Student: A phenylalanine on a strand stands out in this site, which is otherwise made of helices and loops. It belongs to our target, a stress-response A/B barrel domain-containing protein from Aureobasidium pullulans.

The target sequence is: MSLFKKSILPLSPHTISIHRHISARSIGSMASEASKQVHRITMFKIPDPSNIQPILDKYSTMAQDAKKLAHGSDIDFSTQDGKPYILRCVAGPAVNDARSQGYTLAAQTTFSSLDDMKYYDNECEAHAALKAVAKGKVEPPPLMVCFDNAVGTSS

The starting design, an 86-residue minibinder, is: EKVNLTDEEFEEILDNTKDKMDAMDFDSLEWFLFKGTSKQKIEKAKQLIDSYESSIEYRKKNGGKKYAKKIKKSEEIIEELKKIIQ

The predicted pose of the binder on its target:
């Protein structure tokens, strides 16, 4: 029995169905895309601190600069610069913390798929430009962990 | 798993890939070949092979003729890396 203040507004079955339909499609689509997303944590040891900012500069615009041509597109334009494909890219200098174990820069990149991450590694000109800036300045090997099927809340 | 290559054979692999491979990939491969365990060497070689095979597939699909030289370089890199895992 709903005996509290009569503030309850029971939704009609039709109204509930509409809300559930819209919500279910949105939630299902987001969950499916989120579970296929590949998250990449990259950490570098950069012995000379003056080399950190130039690498951060490349990361700061990576999500805008990195572009991929749509596969099978029937575009009638001869100019094909591609479209941004990186869902999220952030990076920063490591805070002073012994648990960092000498890593001085960390980056997070998120891709819609494993194929997009492989494109990032092998074909992406923006990533190649970052690697050119980093050449000879990073103590190899970088630490890299990639994962999918992520759990938790994202904002 | 064991790697049955000498240091001279590792140097030959590095010499044959240096000018074909991305410089950061090359530096990482070199580190693993001389500092990594046998398991780490094999895992690194497999990761690079998978990466270059994916690149070849992408390039063939998306304009193969334009990328013919890069595809050949990637095929040559894969052949060298396979020596590590055989």
């Amino acid at each position: 029995m709903s005996l509290f203040k009569k503030s309850i507004l029971p939704l009609s079955p039709h109204t509930i169905s509409i809300h559930r339909h819209i919500s279910a499609r949105s939630i299902g689509s987001m969950a499916s895309e989120a579970s296929k997303q590949v998250h990449r944590i990259t950490m570098f040891k950069i012995p000379d601190p003056s080399n950190i900012q130039p690498i951060l500069d490349k990361y700061s615009t990576m999500a805008q600069d990195a572009k991929k041509l749509a596969h099978g597109s029937d575009i009638d334009f001869s100019t094909q610069d591609g479209k941004p494909y990186i869902l999220r890219c952030v990076a920063g200098p490591a805070v002073n913390d012994a648990r960092s174990q000498g890593y001085t820069l960390a980056a997070q990149t998120t891709f819609s798929s494993l194929d997009d991450m492989k494109y990032y590694d092998n074909e992406c000109e923006a990533h190649a430009a970052l690697k050119a800036v980093a050449k000879g300045k990073v103590e190899p090997p970088p630490l890299m962990v990639c994962f999918d099927n992520a759990v938790g809340t994202s904002s | 798993e064991k790697v049955n290559l000498t240091d001279e054979e590792f140097e030959e692999i590095l010499d044959n890939t240096k000018d074909k491979m991305d410089a950061m990939d090359f530096d990482s491969l070199e580190w693993f070949l001389f500092k990594g365990t046998s398991k780490q060497k094999i895992e690194k070689a497999k990761q690079l092979i998978d990466s270059y095979e994916s690149s070849i597939e992408y390039r063939k699909k998306n304009g193969g003729k334009k990328y013919a030289k890069k595809i050949k370089k990637s095929e040559e890199i894969i052949e060298e890396l396979k020596k590590i895992i055989q």

Tutor: That is the target's F44. The binder's second helix lies by it and by target residues K131, K135 and P141, while its third helix meets the target's K118, Y119, N122 and E123. Every structure and effect we discuss is computed, not measured. Each trial changes the baseline, meaning the best design so far.

Student: Quick check on S to Q at position 55: gain, loss, or wash?

Tutor: A large predicted loss. S55, in the binder's third helix, rests against target N122 and hydrogen-bonds to E123. Glutamine bonds to the N122 backbone instead, and binder S54 loses contact with target K118. The longer side chain probably fits poorly here.

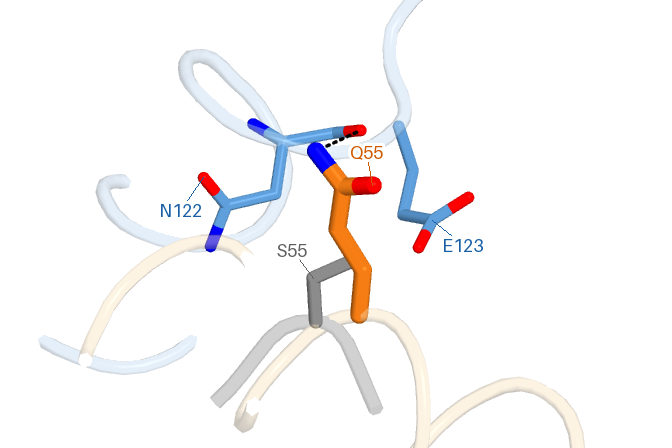
S to Q at position 55, with the old side chain gray, the new one orange, and target N122 and E123 blue. These views use one predicted model apiece and draw its polar contacts as dashes; some don't hold up in repeat predictions, and the text doesn't count them.

Student: Is it correct to say that M to D at position 24 outperforms the baseline?

Tutor: No, it is predicted to underperform badly. M24, in the binder's second helix, nestles against target F44, K131 and A134. Aspartate keeps only K131, the binder shifts, and its D27 leaves target P140. A short, charged group seems ill suited to this greasy patch.

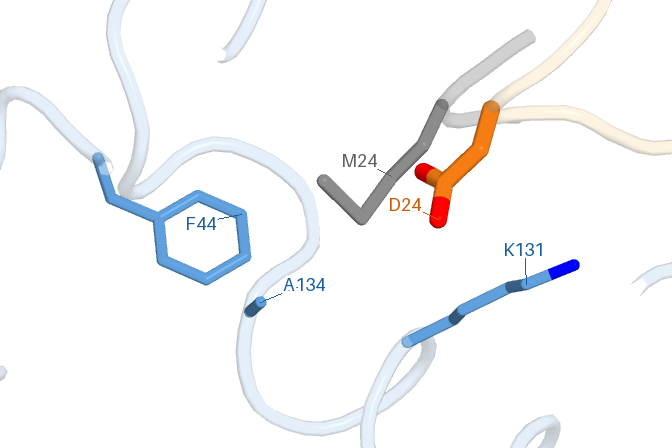
M to D at position 24, with target F44, K131 and A134.

Student: I wonder whether Y to Q at position 58 makes a weaker binder.

Tutor: Yes, weaker in the prediction. The tyrosine, on the third helix, lies against target Y119 and E123, whereas glutamine only grazes them, along with K68 and D115. Binder D25 gains a salt bridge to target K131, but binder S55 stops leaning on target N122. The ring's broad surface is probably missed.

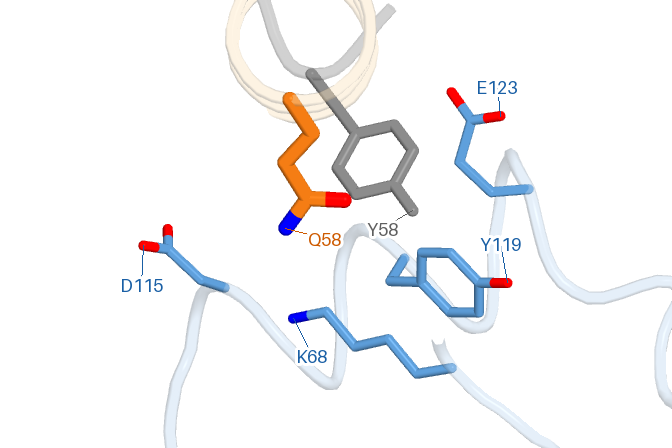
Y to Q at position 58, with target K68, D115, Y119 and E123.

Student: Suppose someone changes S to Y at position 55. Is that an upgrade?

Tutor: No, a steep predicted downgrade. Serine touches target N122 and E123, but the tyrosine variant cannot be placed reliably, so its contacts are unknown. With glutamine also faring badly, I infer that room is limited.

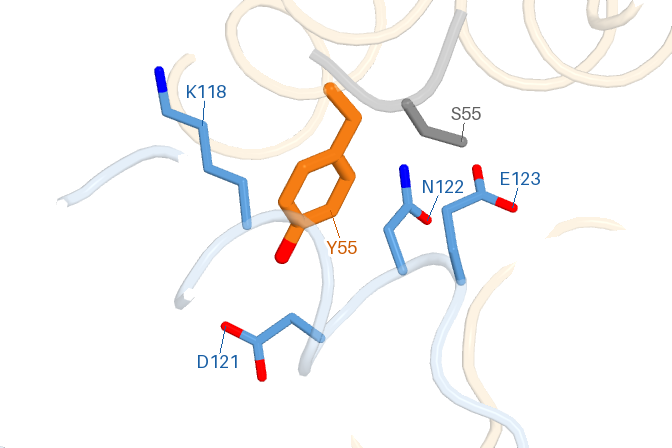
S to Y at position 55, with target K118, D121, N122 and E123.

Student: Does R to Y at position 59 improve recognition of the target?

Tutor: No, predicted recognition worsens sharply. R59, on the binder's third helix, lies along target E123 and forms a salt bridge with it. The variant has no dependable placement, but tyrosine cannot supply the positive charge, a likely cause.

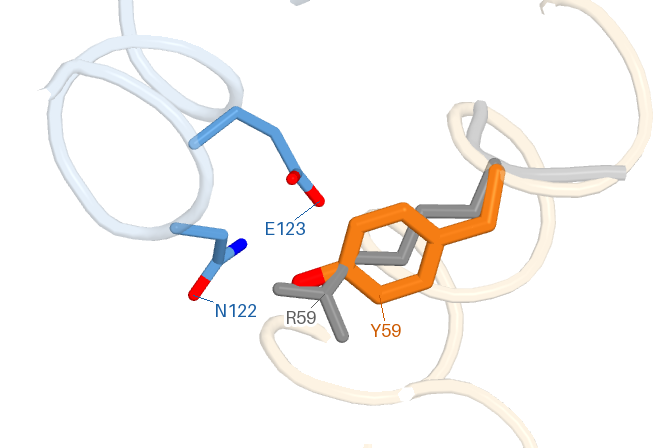
R to Y at position 59, laid onto the earlier design's pose, with target N122 and E123.

Student: Does S to P at position 51 hurt binding?

Tutor: Yes, predicted binding suffers greatly. Binder S51 hydrogen-bonds to target N122 through both backbone and side chain. Proline has neither a hydroxyl nor a backbone NH, and may distort the third helix. That is inference, since the variant's position on the target is uncertain.

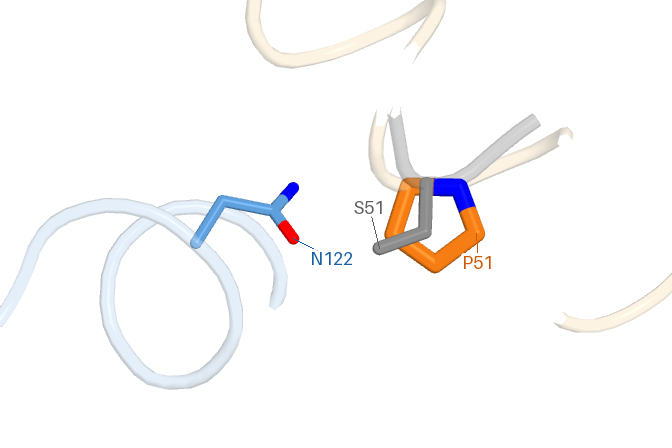
S to P at position 51, with target N122.

Student: And T to I at position 17: gain, loss, or wash?

Tutor: A predicted gain, so I17 joins the baseline. Neither residue, in the binder's first helix, touches the target steadily, and binder D22 loses its salt bridge to target K131. The contacts don't explain the improvement.

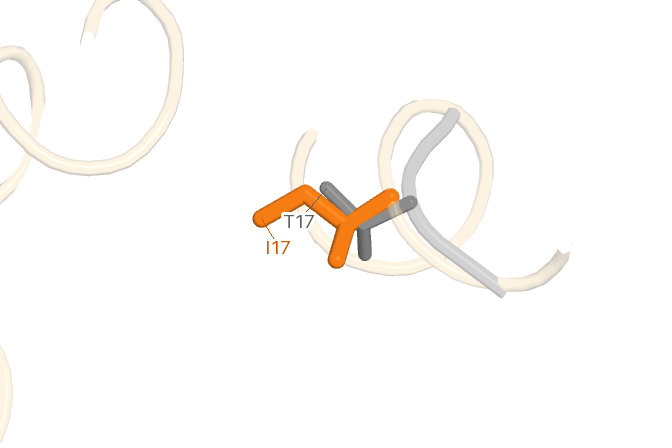
T to I at position 17, with no target residue close enough to draw.

Student: Is it fair to say that Y to I at position 58 outperforms this new baseline?

Tutor: No, predicted performance is on par, and tyrosine stays. Isoleucine keeps the contacts with target Y119 and E123, though binder S55 no longer presses on target N122. Given glutamine's result, nonpolar bulk seems to matter more here than the ring itself.

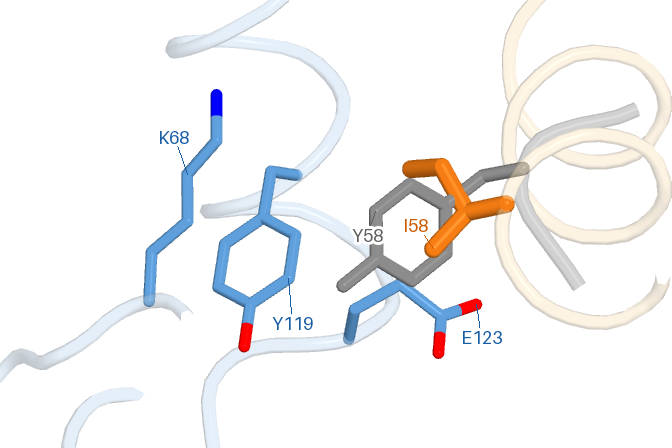
Y to I at position 58, with target K68, Y119 and E123.

Student: Can you tell me if Y to W at position 52 weakens binding?

Tutor: It strengthens predicted binding, in fact, and is carried forward. Tyrosine only brushes target N122 from the third helix, while tryptophan settles against it, plausibly because its larger ring spans the gap. Binder S55 shifts its packing from target N122 to E123, binder Y58 reaches target K68, and binder D22 regains its salt bridge to target K131.

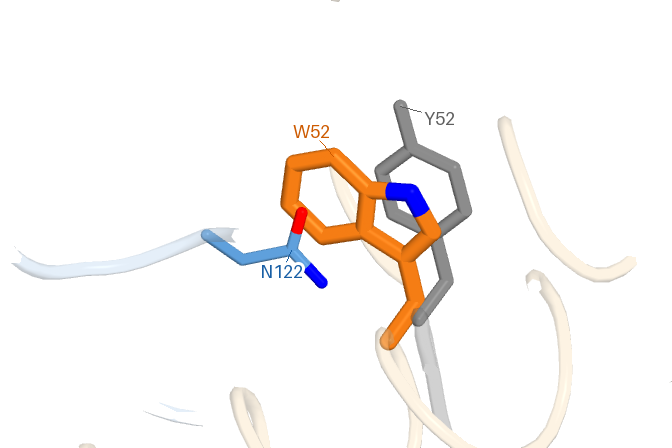
Y to W at position 52, with target N122.

Student: Suppose we change D to L at position 25. Is that an upgrade?

Tutor: No, a large predicted downgrade. In the baseline, D25 on the second helix forms a salt bridge with target K131. Leucine yields no trustworthy arrangement of the complex, possibly because it cannot pair with that charge.

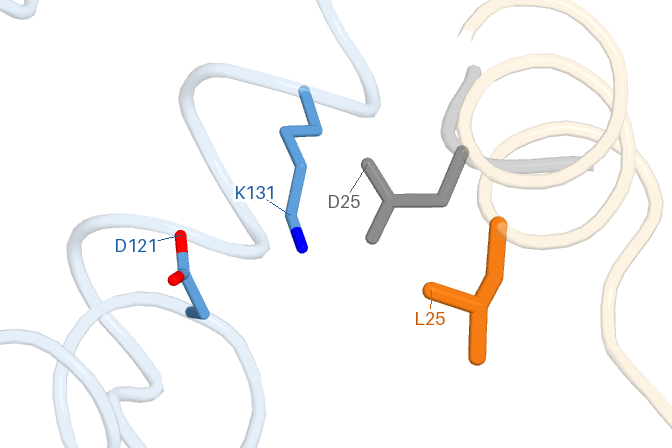
D to L at position 25, laid onto the earlier design's pose, with target D121 and K131.

Student: Does M to F at position 24 confer better recognition?

Tutor: Yes, predicted recognition improves, and F24 enters the baseline. Methionine at this stage touches target F44 and K131. Phenylalanine keeps both and adds A134, V138 and P142, so its ring appears to fill the hydrophobic patch more fully. Nearby, binder D25 leans onto target K131 and binder D27 gains a salt bridge with target K135, while binder D22 loses its bridge to K131.

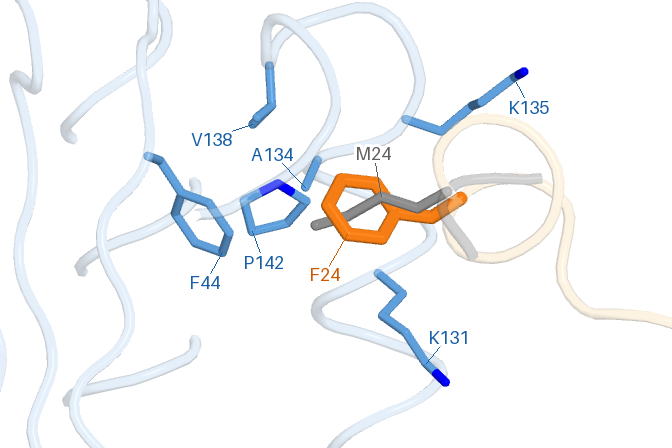
M to F at position 24, with target F44, K131, A134, K135, V138 and P142.

Student: Does K to A at position 66 hurt binding?

Tutor: No, predicted binding is essentially unchanged, and the baseline keeps lysine. K66, in the binder's fourth helix, only skims target S78, and alanine makes no lasting contact. This position seems peripheral.

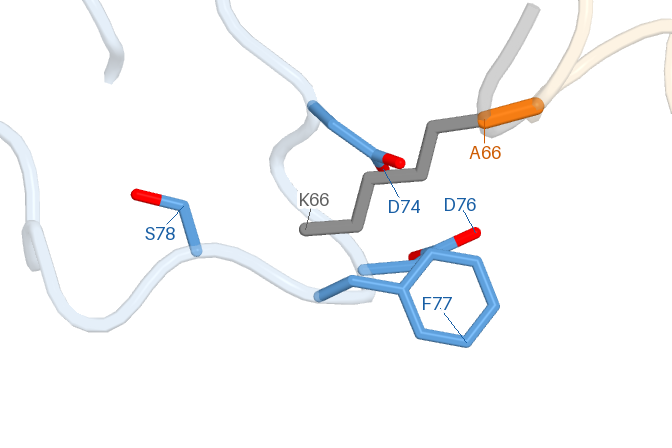
K to A at position 66, with target D74, D76, F77 and S78.

Student: Quick check on D to N at position 25: gain, loss, or wash?

Tutor: A predicted loss. Asparagine gives up the salt bridge and only lightly meets target D121, N122 and K131. Binder D27 also loses its hold on target K135, although binder D22 bridges to K131 again. Since asparagine is about aspartate's size, and leucine also fares poorly, the negative charge probably matters.

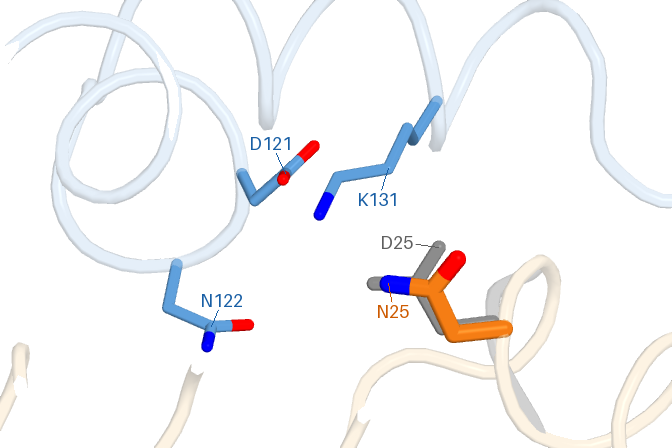
D to N at position 25, with target D121, N122 and K131.

Student: Is it correct that A to W at position 23 outperforms the baseline?

Tutor: No, it is predicted to underperform. Alanine, on the second helix, touches target K135. Tryptophan adds target K131, A134 and V138, plus a hydrogen bond to the K131 backbone. But binder F24 loses A134 and V138, and binder D25 no longer rests against K131. The big ring seems to gain contacts at its neighbours' expense.

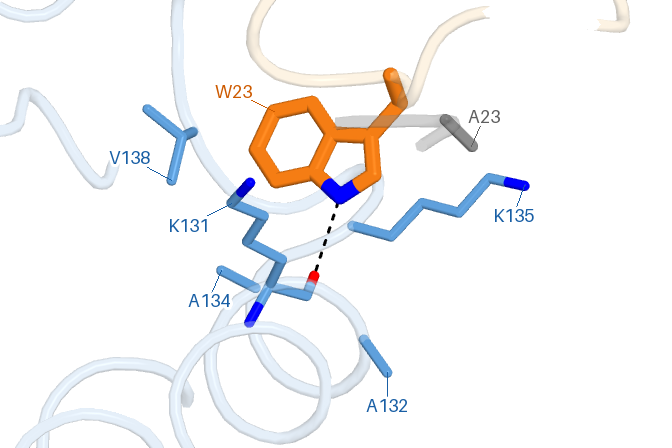
A to W at position 23, with target K131, A132, A134, K135 and V138.

Student: I wonder whether R to Y at position 59 weakens the current baseline.

Tutor: Yes, predicted binding is far weaker, as before. Arginine still pairs with target E123, and the tyrosine variant again cannot be positioned with confidence. The gains elsewhere apparently don't make arginine dispensable.

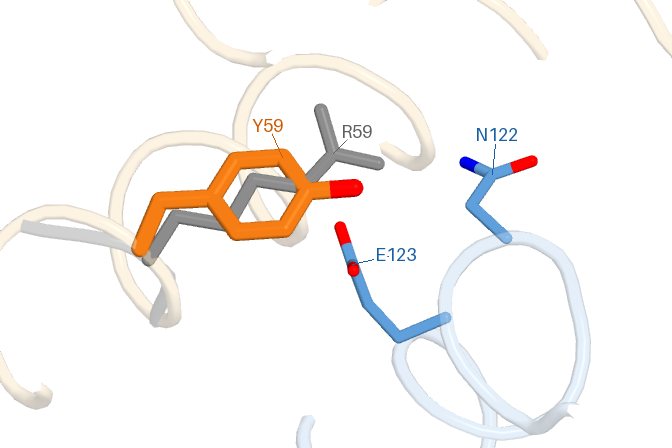
R to Y at position 59, laid onto the preceding baseline's pose, with target N122 and E123.

Student: Which design comes out best overall?

Tutor: The one combining T to I at position 17, Y to W at position 52 and M to F at position 24. It is predicted to bind far better than the start, with a confidently modelled interface.

Its sequence is: EKVNLTDEEFEEILDNIKDKMDAFDFDSLEWFLFKGTSKQKIEKAKQLIDSWESSIEYRKKNGGKKYAKKIKKSEEIIEELKKIIQ

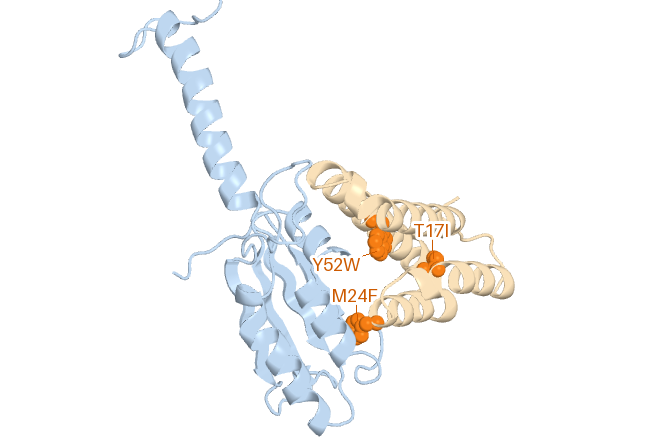
The final complex, with the target pale blue, the binder pale orange, and side chains that differ from the start as orange spheres.

Student: So what does this target want from a binder?

Tutor: On the binder's second helix, the predictions favor a large hydrophobic side chain at 24, with phenylalanine the best tried, against the patch around target F44. Beside it they favor a small residue at 23 and a negative charge at 25, facing target K131.

On the third helix, they favor serines at 51 and 55 for hydrogen bonds to target N122 and E123, tryptophan at 52 against N122, tyrosine or isoleucine at 58 against target Y119, and arginine at 59 to pair with E123. Away from the interface, isoleucine at 17 helps for unclear reasons.

They argue against aspartate at 24, proline at 51, glutamine at 58, bulk at 23 or 55, and removing the charge at 25 or 59.